# Nanobody design against a HicB family antitoxin

The target is the type II toxin-antitoxin system HicB family antitoxin from Conchiformibius steedae.

Target sequence: MDTELNIMMHHPADYTISIKREVIEGELVFVARVAELPDLEDYGSDYREAYELICETIELSQAAFIQQDNIFPMPQKYTQAKPQAAQLDYALT

Starting nanobody, numbered sequentially along its chain: QVQLVESGGGLVQAGGSLRLSCAASGSRRSIIEMGWYRQAPGKQRELVAAILLKTTINYADSVKGRFTLSRDNAKNTVYLQMNSLKPEDTAVYYCNVLQRDSYWGQGTQVTVSS

Predicted structure:
């Protein structure tokens, strides 16, 4: 019935991305994660690179899901009350 | 710079079973897709089974119910359990890993005799 809903792609910046500076095995890294996609994480040498890498990974993941006719998780801001500016993570918790 | 180590494959009689494995190493980037494709002589390479991220598994219609893909996330390894094998399953099976680039194994021959 709603076959066209699964074709829409979302800009990576619409996802909730966090980037943390961490020391892992003695190496300083910047770890990017995505709240909507907890299985995704990428490592950069600075905040900018970590952001660029995770955005690329989001784009590639969307393309792979669509190519195989699978539903890709949408950004949290679209999951409940679609057109409301007051839809904040804090307001929903 | 992803390295893939494939194992399994071989010759088996129809109705038999084989188990393929593929271990990925060499990069900390997220693996978007990991799985198996196959190519029979004179045919195009086709998807057999793949896991997208860690949650979604797709199978080719021709193998559903007979093949099972599983992933050991700690080892970045996928396993393809192939049961009830048929002569039409005869092909070279390639491990595939997708990150930014697509990485392919060297392929392993699976031959199913009548």
């Amino acid at each position: 019935m709603d076959t066209e809903l699964n074709i829409m792609m979302h800009h990576p910046a619409d996802y909730t991305i966090s980037i943390k500076r961490e020391v892992i095995e003695g190496e300083l890294v910047f770890v990017a994660r995505v709240a909507e996609l907890p299985d995704l994480e990428d490592y950069g040498s600075d905040y900018r690179e970590a952001y660029e890498l995770i955005c690329e990974t989001i784009e590639l993941s969307q393309a792979a899901f669509i190519q195989q006719d699978n539903i890709f998780p949408m950004p949290q801001k679209y999951t409940q009350a679609k057109p409301q500016a007051a839809q904040l993570d804090y307001a929903l918790t | 710079q992803v390295q893939l180590v494939e194992s399994g494959g071989g010759l088996v009689q129809a109705g038999g079973s084989l188990r393929l494995s593929c271990a990925a190493s060499g990069s900390r980037r997220s693996i978007i897709e990991m799985g198996w494709y196959r190519q029979a002589p004179g045919k195009q390479r086709e998807l057999v089974a793949a896991i997208l991220l860690k949650t979604t598994i797709n199978y080719a219609d021709s193998v559903k119910g007979r093949f099972t893909l599983s992933r050991d996330n700690a080892k970045n390894t996928v396993y393809l359990q192939m049961n009830s094998l048929k002569p039409e399953d005869t092909a070279v099976y390639y491990c595939n890993v997708l990150q930014r680039d697509s990485y392919w194994g060297q392929g392993t021959q699976v031959t199913v005799s009548s």

Every structure and binding effect here comes from computation rather than measurement.

Step 1. We begin with R28Q in the binder's CDR1, where the arginine forms a salt bridge with the target's E27 and rests against its Y43. The predicted effect is negative. Glutamine loses the bridge and only grazes Y43, which suggests that charge and reach matter here. We keep the starting design.

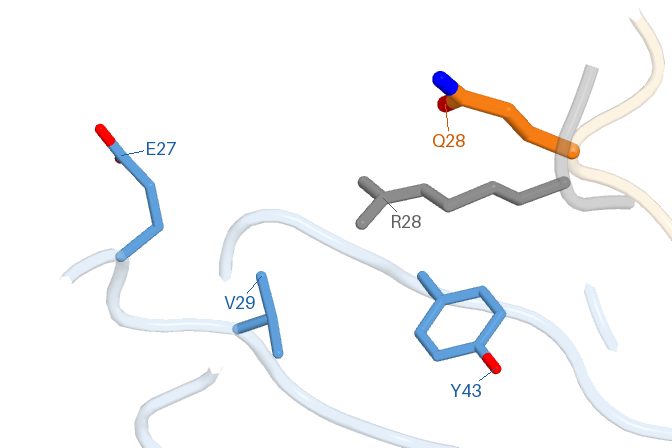
R28Q beside the target's E27, V29 and Y43, with the old side chain gray, the new one orange and target residues blue. Only one of the repeated predictions is pictured each time, with dashes for its possible hydrogen bonds; the discussion ignores those that don't recur across predictions.

Step 2. Next comes E33Q/L53G/T56F. The binder's E33 hydrogen-bonds to the target's Q68, its L53 packs against L40 and F65, and its T56 touches N70. Together they have a negative predicted effect, and we drop them. Glutamine keeps the hydrogen bond and phenylalanine adds the target's F65, but glycine makes no lasting contact. Lost hydrophobic packing is a plausible cause, though the swaps cannot be separated.

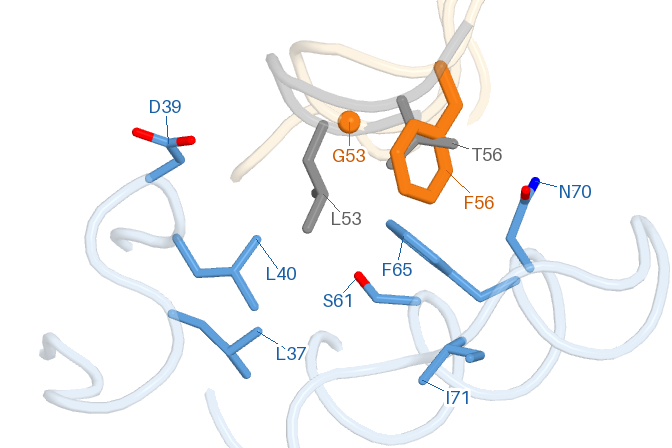
L53G and T56F near the target's L40, F65 and N70.

Step 3. Now consider R29K/I32P, both in CDR1. R29 forms salt bridges with the target's D42 and E56, hydrogen-bonds to its T57, and both packs against target L53 and bonds to that residue's backbone. The binder's I32 lies against L60 and S61. Here the predicted effect is strongly negative. Lysine retains only the E56 bridge and a contact with D42, while proline shifts to L40 and T57. Lysine probably cannot serve as many partners as arginine, and proline may distort the loop.

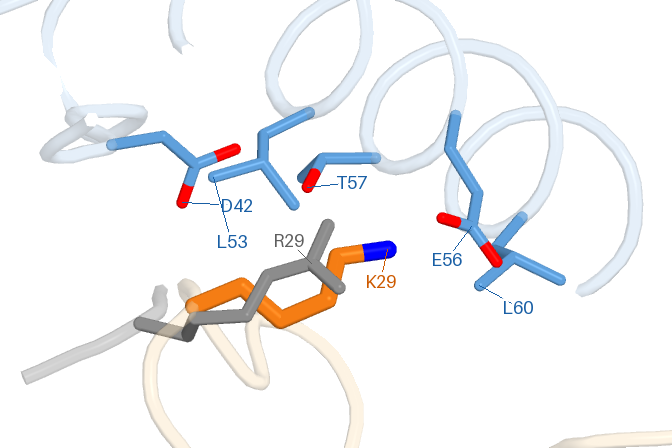
R29K among the target's D42, L53, E56 and T57.

Step 4. In L52P/R100K, the CDR2 leucine touches the target's F65, Q68 and N70, while the CDR3 arginine packs against E56 and L60 and forms a salt bridge with E56. The pair is strongly negative in the prediction. Lysine preserves the arginine's contacts, but proline reaches only F65. That makes L52P the likelier culprit, without proving it.

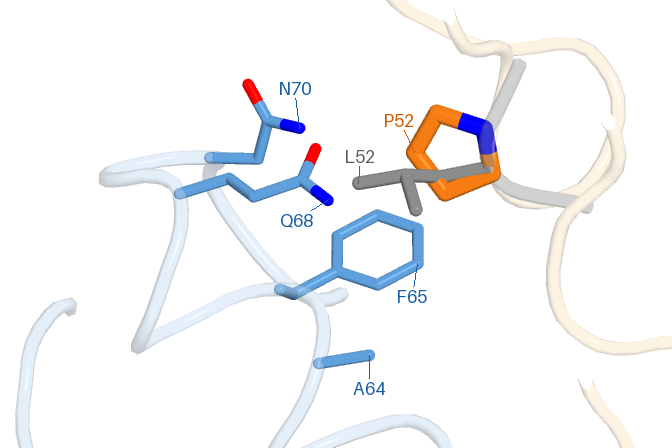
L52P facing the target's F65, Q68 and N70.

Step 5. I32Y replaces the isoleucine that sits against the target's helical L60 and S61. We get a large negative predicted effect. Tyrosine turns to the target's L40 and T57 and bonds to the E41 backbone. Meanwhile, the binder's R28 loses both its partners and S30 loses its backbone bond to D42. The ring seems too bulky, displacing the rest of CDR1.

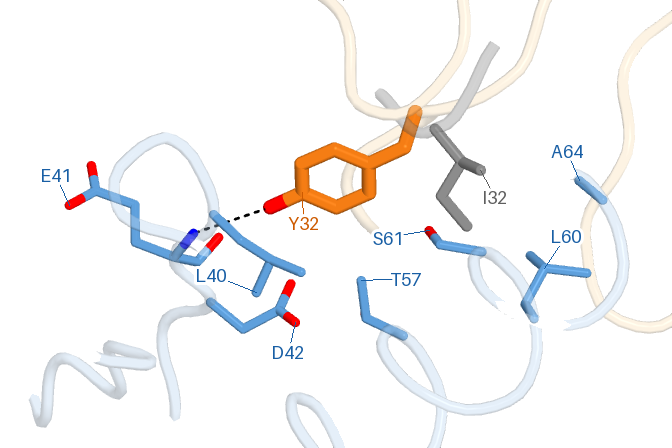
I32Y among the target's L40, E41, T57, L60 and S61.

Step 6. K54N changes a CDR2 lysine that leans on the target's D39. The predicted effect is neutral, so the starting sequence remains the best design so far. Asparagine touches D39 too. The lysine had no salt bridge there, which may be why its charge is dispensable.

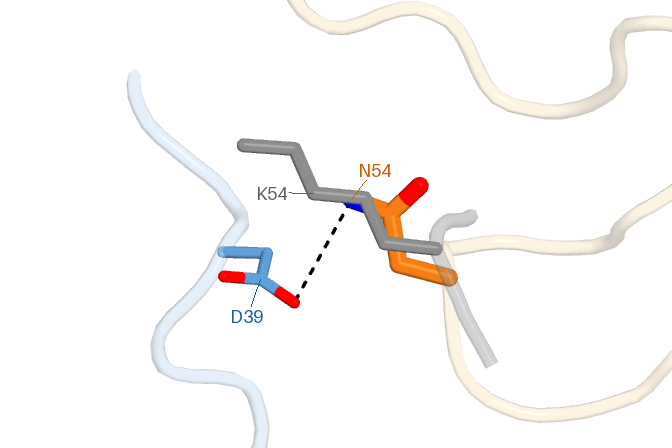
K54N next to the target's D39.

Step 7. Take R29H/S30L/L98Q. R29 holds its network around the target's D42 and E56, S30 touches L40 and bonds to E41 and D42 through backbone atoms, and L98 in CDR3 just brushes A64. This combination is negative in the prediction and is set aside. Histidine holds only D42, leucine packs against L40 and T57 without the serine's bonds, and glutamine finds no stable partner. The binder's R100 picks up D42 and the backbone of target L53, apparently too little to offset the thinner CDR1 network.

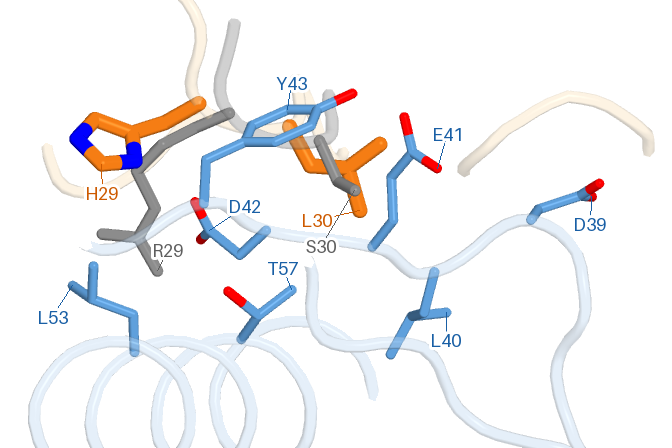
R29H and S30L near the target's L40, E41, D42 and T57.

Step 8. With T56F/Q99L, we change the binder's threonine against the target's N70 and a glutamine that skims L60. The predicted effect comes out negative, and neither swap is kept. Both new residues touch just what the old ones did, so the contacts offer no explanation.

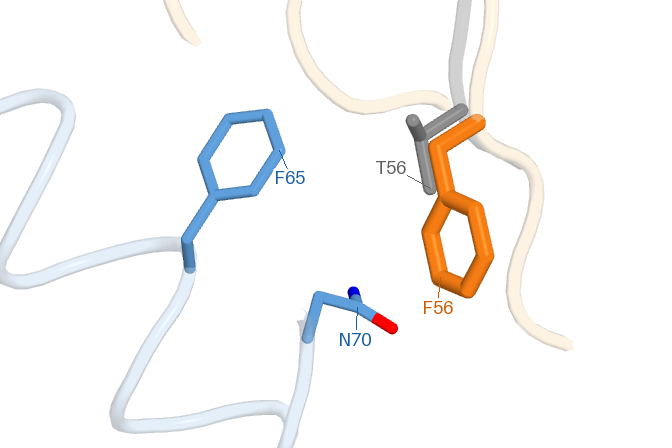
T56F beside the target's F65 and N70.

Step 9. R29F/L52I/K54G alters the binder's arginine between the target's D42 and E56, its leucine on F65, Q68 and N70, and its lysine on D39. The predicted effect is sharply negative. No reliable binding arrangement emerges, so we cannot read new contacts. Phenylalanine cannot form salt bridges, a likely cost, though the other swaps may contribute.

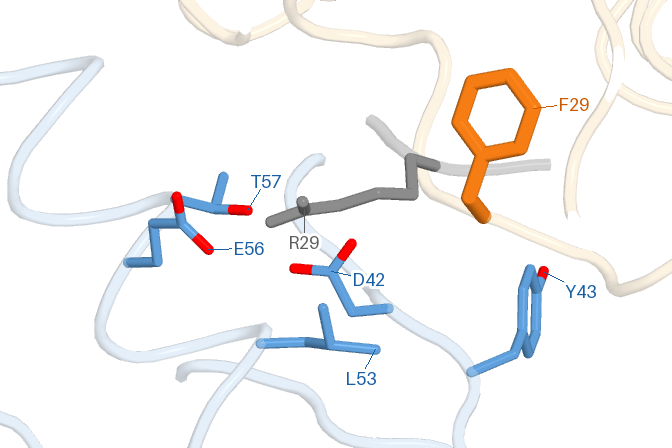
R29F with the target's D42, L53, E56 and T57.

Step 10. R29Y/L53Y puts tyrosines in place of that same arginine and the binder's leucine on the target's L40 and F65. Strongly negative is the predicted effect. The binder's Y53 keeps both contacts and adds L37 and D39, but Y29 merely packs against the target's D42 and L53. The missing polar bonds probably outweigh any extra packing.

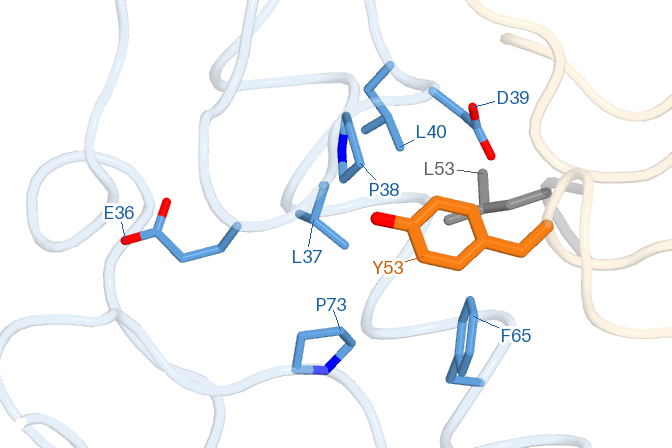
L53Y against the target's L37, D39, L40 and F65.

Step 11. R29L changes only the arginine bridging the target's D42 and E56. On its own, it has a large negative predicted effect, and the complex cannot be modelled with confidence. Leucine offers those acids neither charge nor hydrogen bonds. With the lysine, histidine and aromatic variants, this points to a need for arginine's long, multiply bonding side chain.

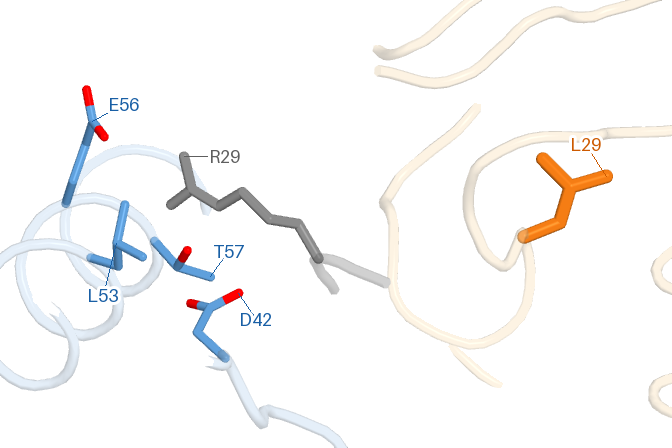
R29L laid onto the earlier design's pose, near the target's D42, L53, E56 and T57.

Step 12. We turn to R28N/L53E, replacing the binder's arginine on the target's E27 and Y43 and its leucine on L40 and F65. The prediction shows a heavily negative effect, with no trustworthy placement of the binder. Asparagine lacks the charge to pair with E27, and glutamate would bring an acid to a hydrophobic patch beside the target's D39. Either could be responsible.

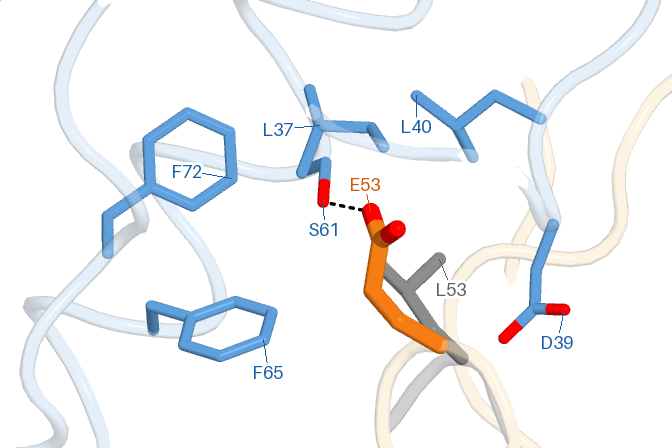
L53E near the target's D39, L40 and F65.

Step 13. A50T/K54N pairs a CDR2 alanine that has no regular target contact with the lysine on the target's D39. The predicted effect is positive, making this the best design so far. Threonine also stays off the target, asparagine only grazes D39, and the binder's L52 loses Q68, so the contacts do not explain the gain. Since K54N alone was neutral, A50T or the combination is the likely source, perhaps by shaping CDR2.

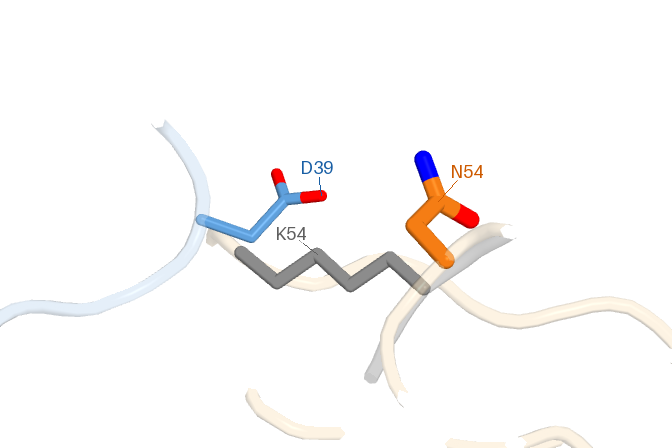
K54N alongside the target's D39.

Step 14. On that background we try R28Y/L52R/Q99E. The binder's R28 engages the target's E27 and Y43, its L52 now lies on A64 and F65, and its Q99 skims L60. The result is a strongly negative predicted effect, and the swaps are discarded. The binder's position is too uncertain to assign contacts. Removing the E27 partner and placing a charge on hydrophobic surface are both plausible penalties.

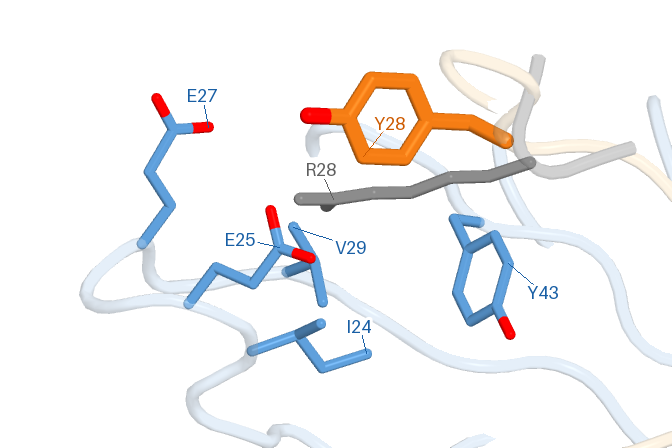
R28Y near the target's E25, E27 and Y43.

Step 15. S30T adds a methyl group to the serine that touches the target's L40, bonds to the E41 backbone and uses its own backbone to bond to D42. Its predicted effect is positive, and we carry it forward. Threonine keeps all of this, adding packing against T57 and another hydrogen bond to D42, although the binder's R29 loses its D42 bridge. Unlike the leucine in step 7, threonine adds bulk while keeping a hydroxyl, which probably explains the fit.

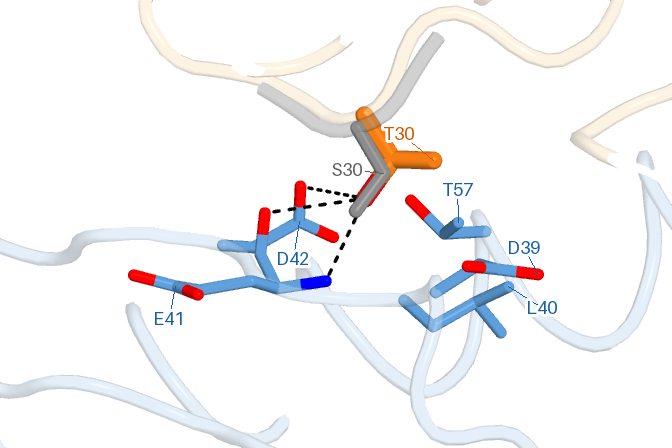
S30T among the target's L40, E41, D42 and T57.

Step 16. In E33T/R100E/S102E, the binder's E33 hydrogen-bonds to the target's Q68, its R100 now simply packs against E56 and L60, and its S102 has no consistent contact. The swaps give a positive predicted effect and join the best design so far. T33 and E100 touch the target only lightly, and E102 has no steady partner. Elsewhere, the binder's R29 regains its D42 bridge and L52 trades A64 for Q68, while T56 lets go of N70. The benefit may be indirect, and no single swap can claim it.

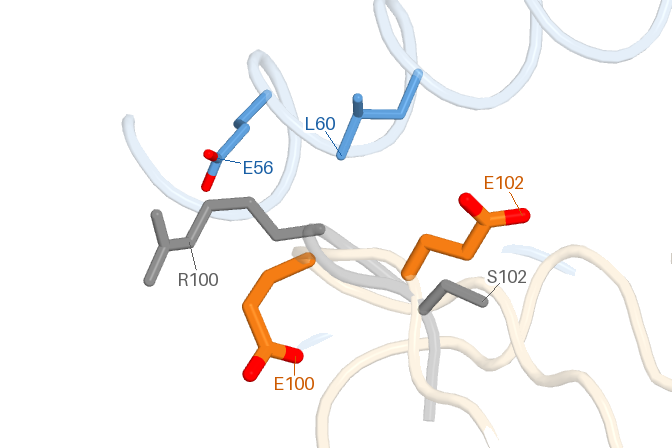
R100E and S102E, with the target's E56 and L60.

Step 17. L53I reshapes the binder's leucine, now lying against the target's D39, L40 and F65. The predicted effect is essentially nil, and leucine stays. Isoleucine touches the same residues, while the binder's N54 trades D39 for F65 and T50 gains a hydrogen bond to Q68. This patch appears to accept either aliphatic shape.

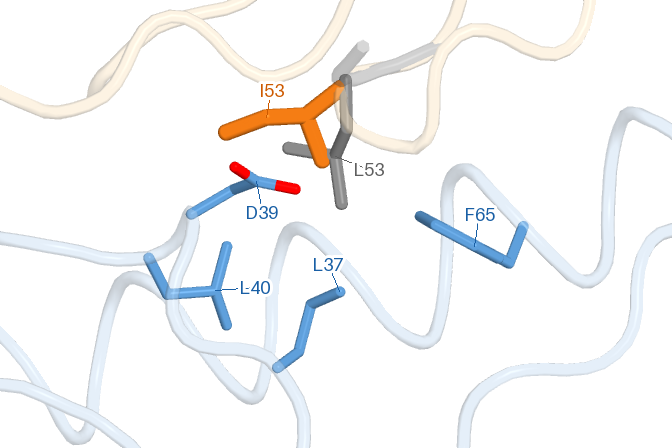
L53I against the target's D39, L40 and F65.

The best design overall comes from step 16 and carries S30T/E33T/A50T/K54N/R100E/S102E. Its interface is modelled with confidence, and its predicted binding is far better than at the start.

Final sequence: QVQLVESGGGLVQAGGSLRLSCAASGSRRTIITMGWYRQAPGKQRELVATILLNTTINYADSVKGRFTLSRDNAKNTVYLQMNSLKPEDTAVYYCNVLQEDEYWGQGTQVTVSS

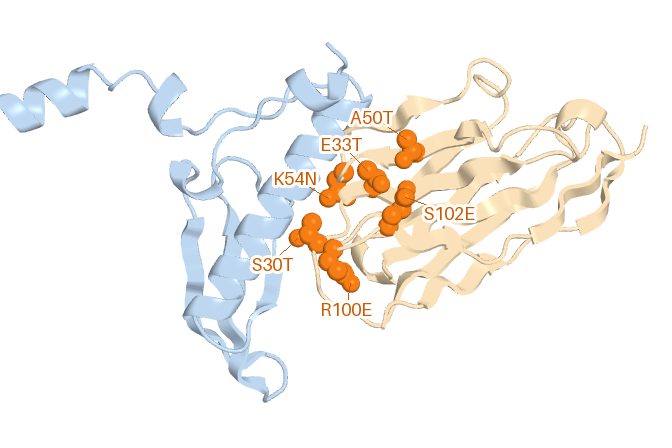
The whole final complex, with the target pale blue, the binder pale orange and the side chains that differ from the start as orange spheres.

So what does this target want? The predictions favor an interface carried by CDR1 and CDR2. In CDR1, they favor arginine at binder position 28 for the target's E27 and Y43, and especially at 29 for D42, E56 and T57. Position 30 suits threonine, small and able to hydrogen-bond beside the target's L40, E41 and D42. Position 32 suits a compact hydrophobic residue, isoleucine, against L60 and S61.

In CDR2, the predictions favor leucine at 52 and leucine or isoleucine at 53, around the target's F65 and L40. Position 54 accepts lysine or asparagine beside D39. Threonine at 33 and 50 and glutamate at 100 and 102 appear in the best design, but their individual contributions are unknown.

The predictions argue against replacing either CDR1 arginine or crowding position 32 with tyrosine. More tentatively, since these swaps came in combinations, they disfavor proline at 32 or 52, glycine at 53, phenylalanine at 56, and charged side chains at 52 or 53.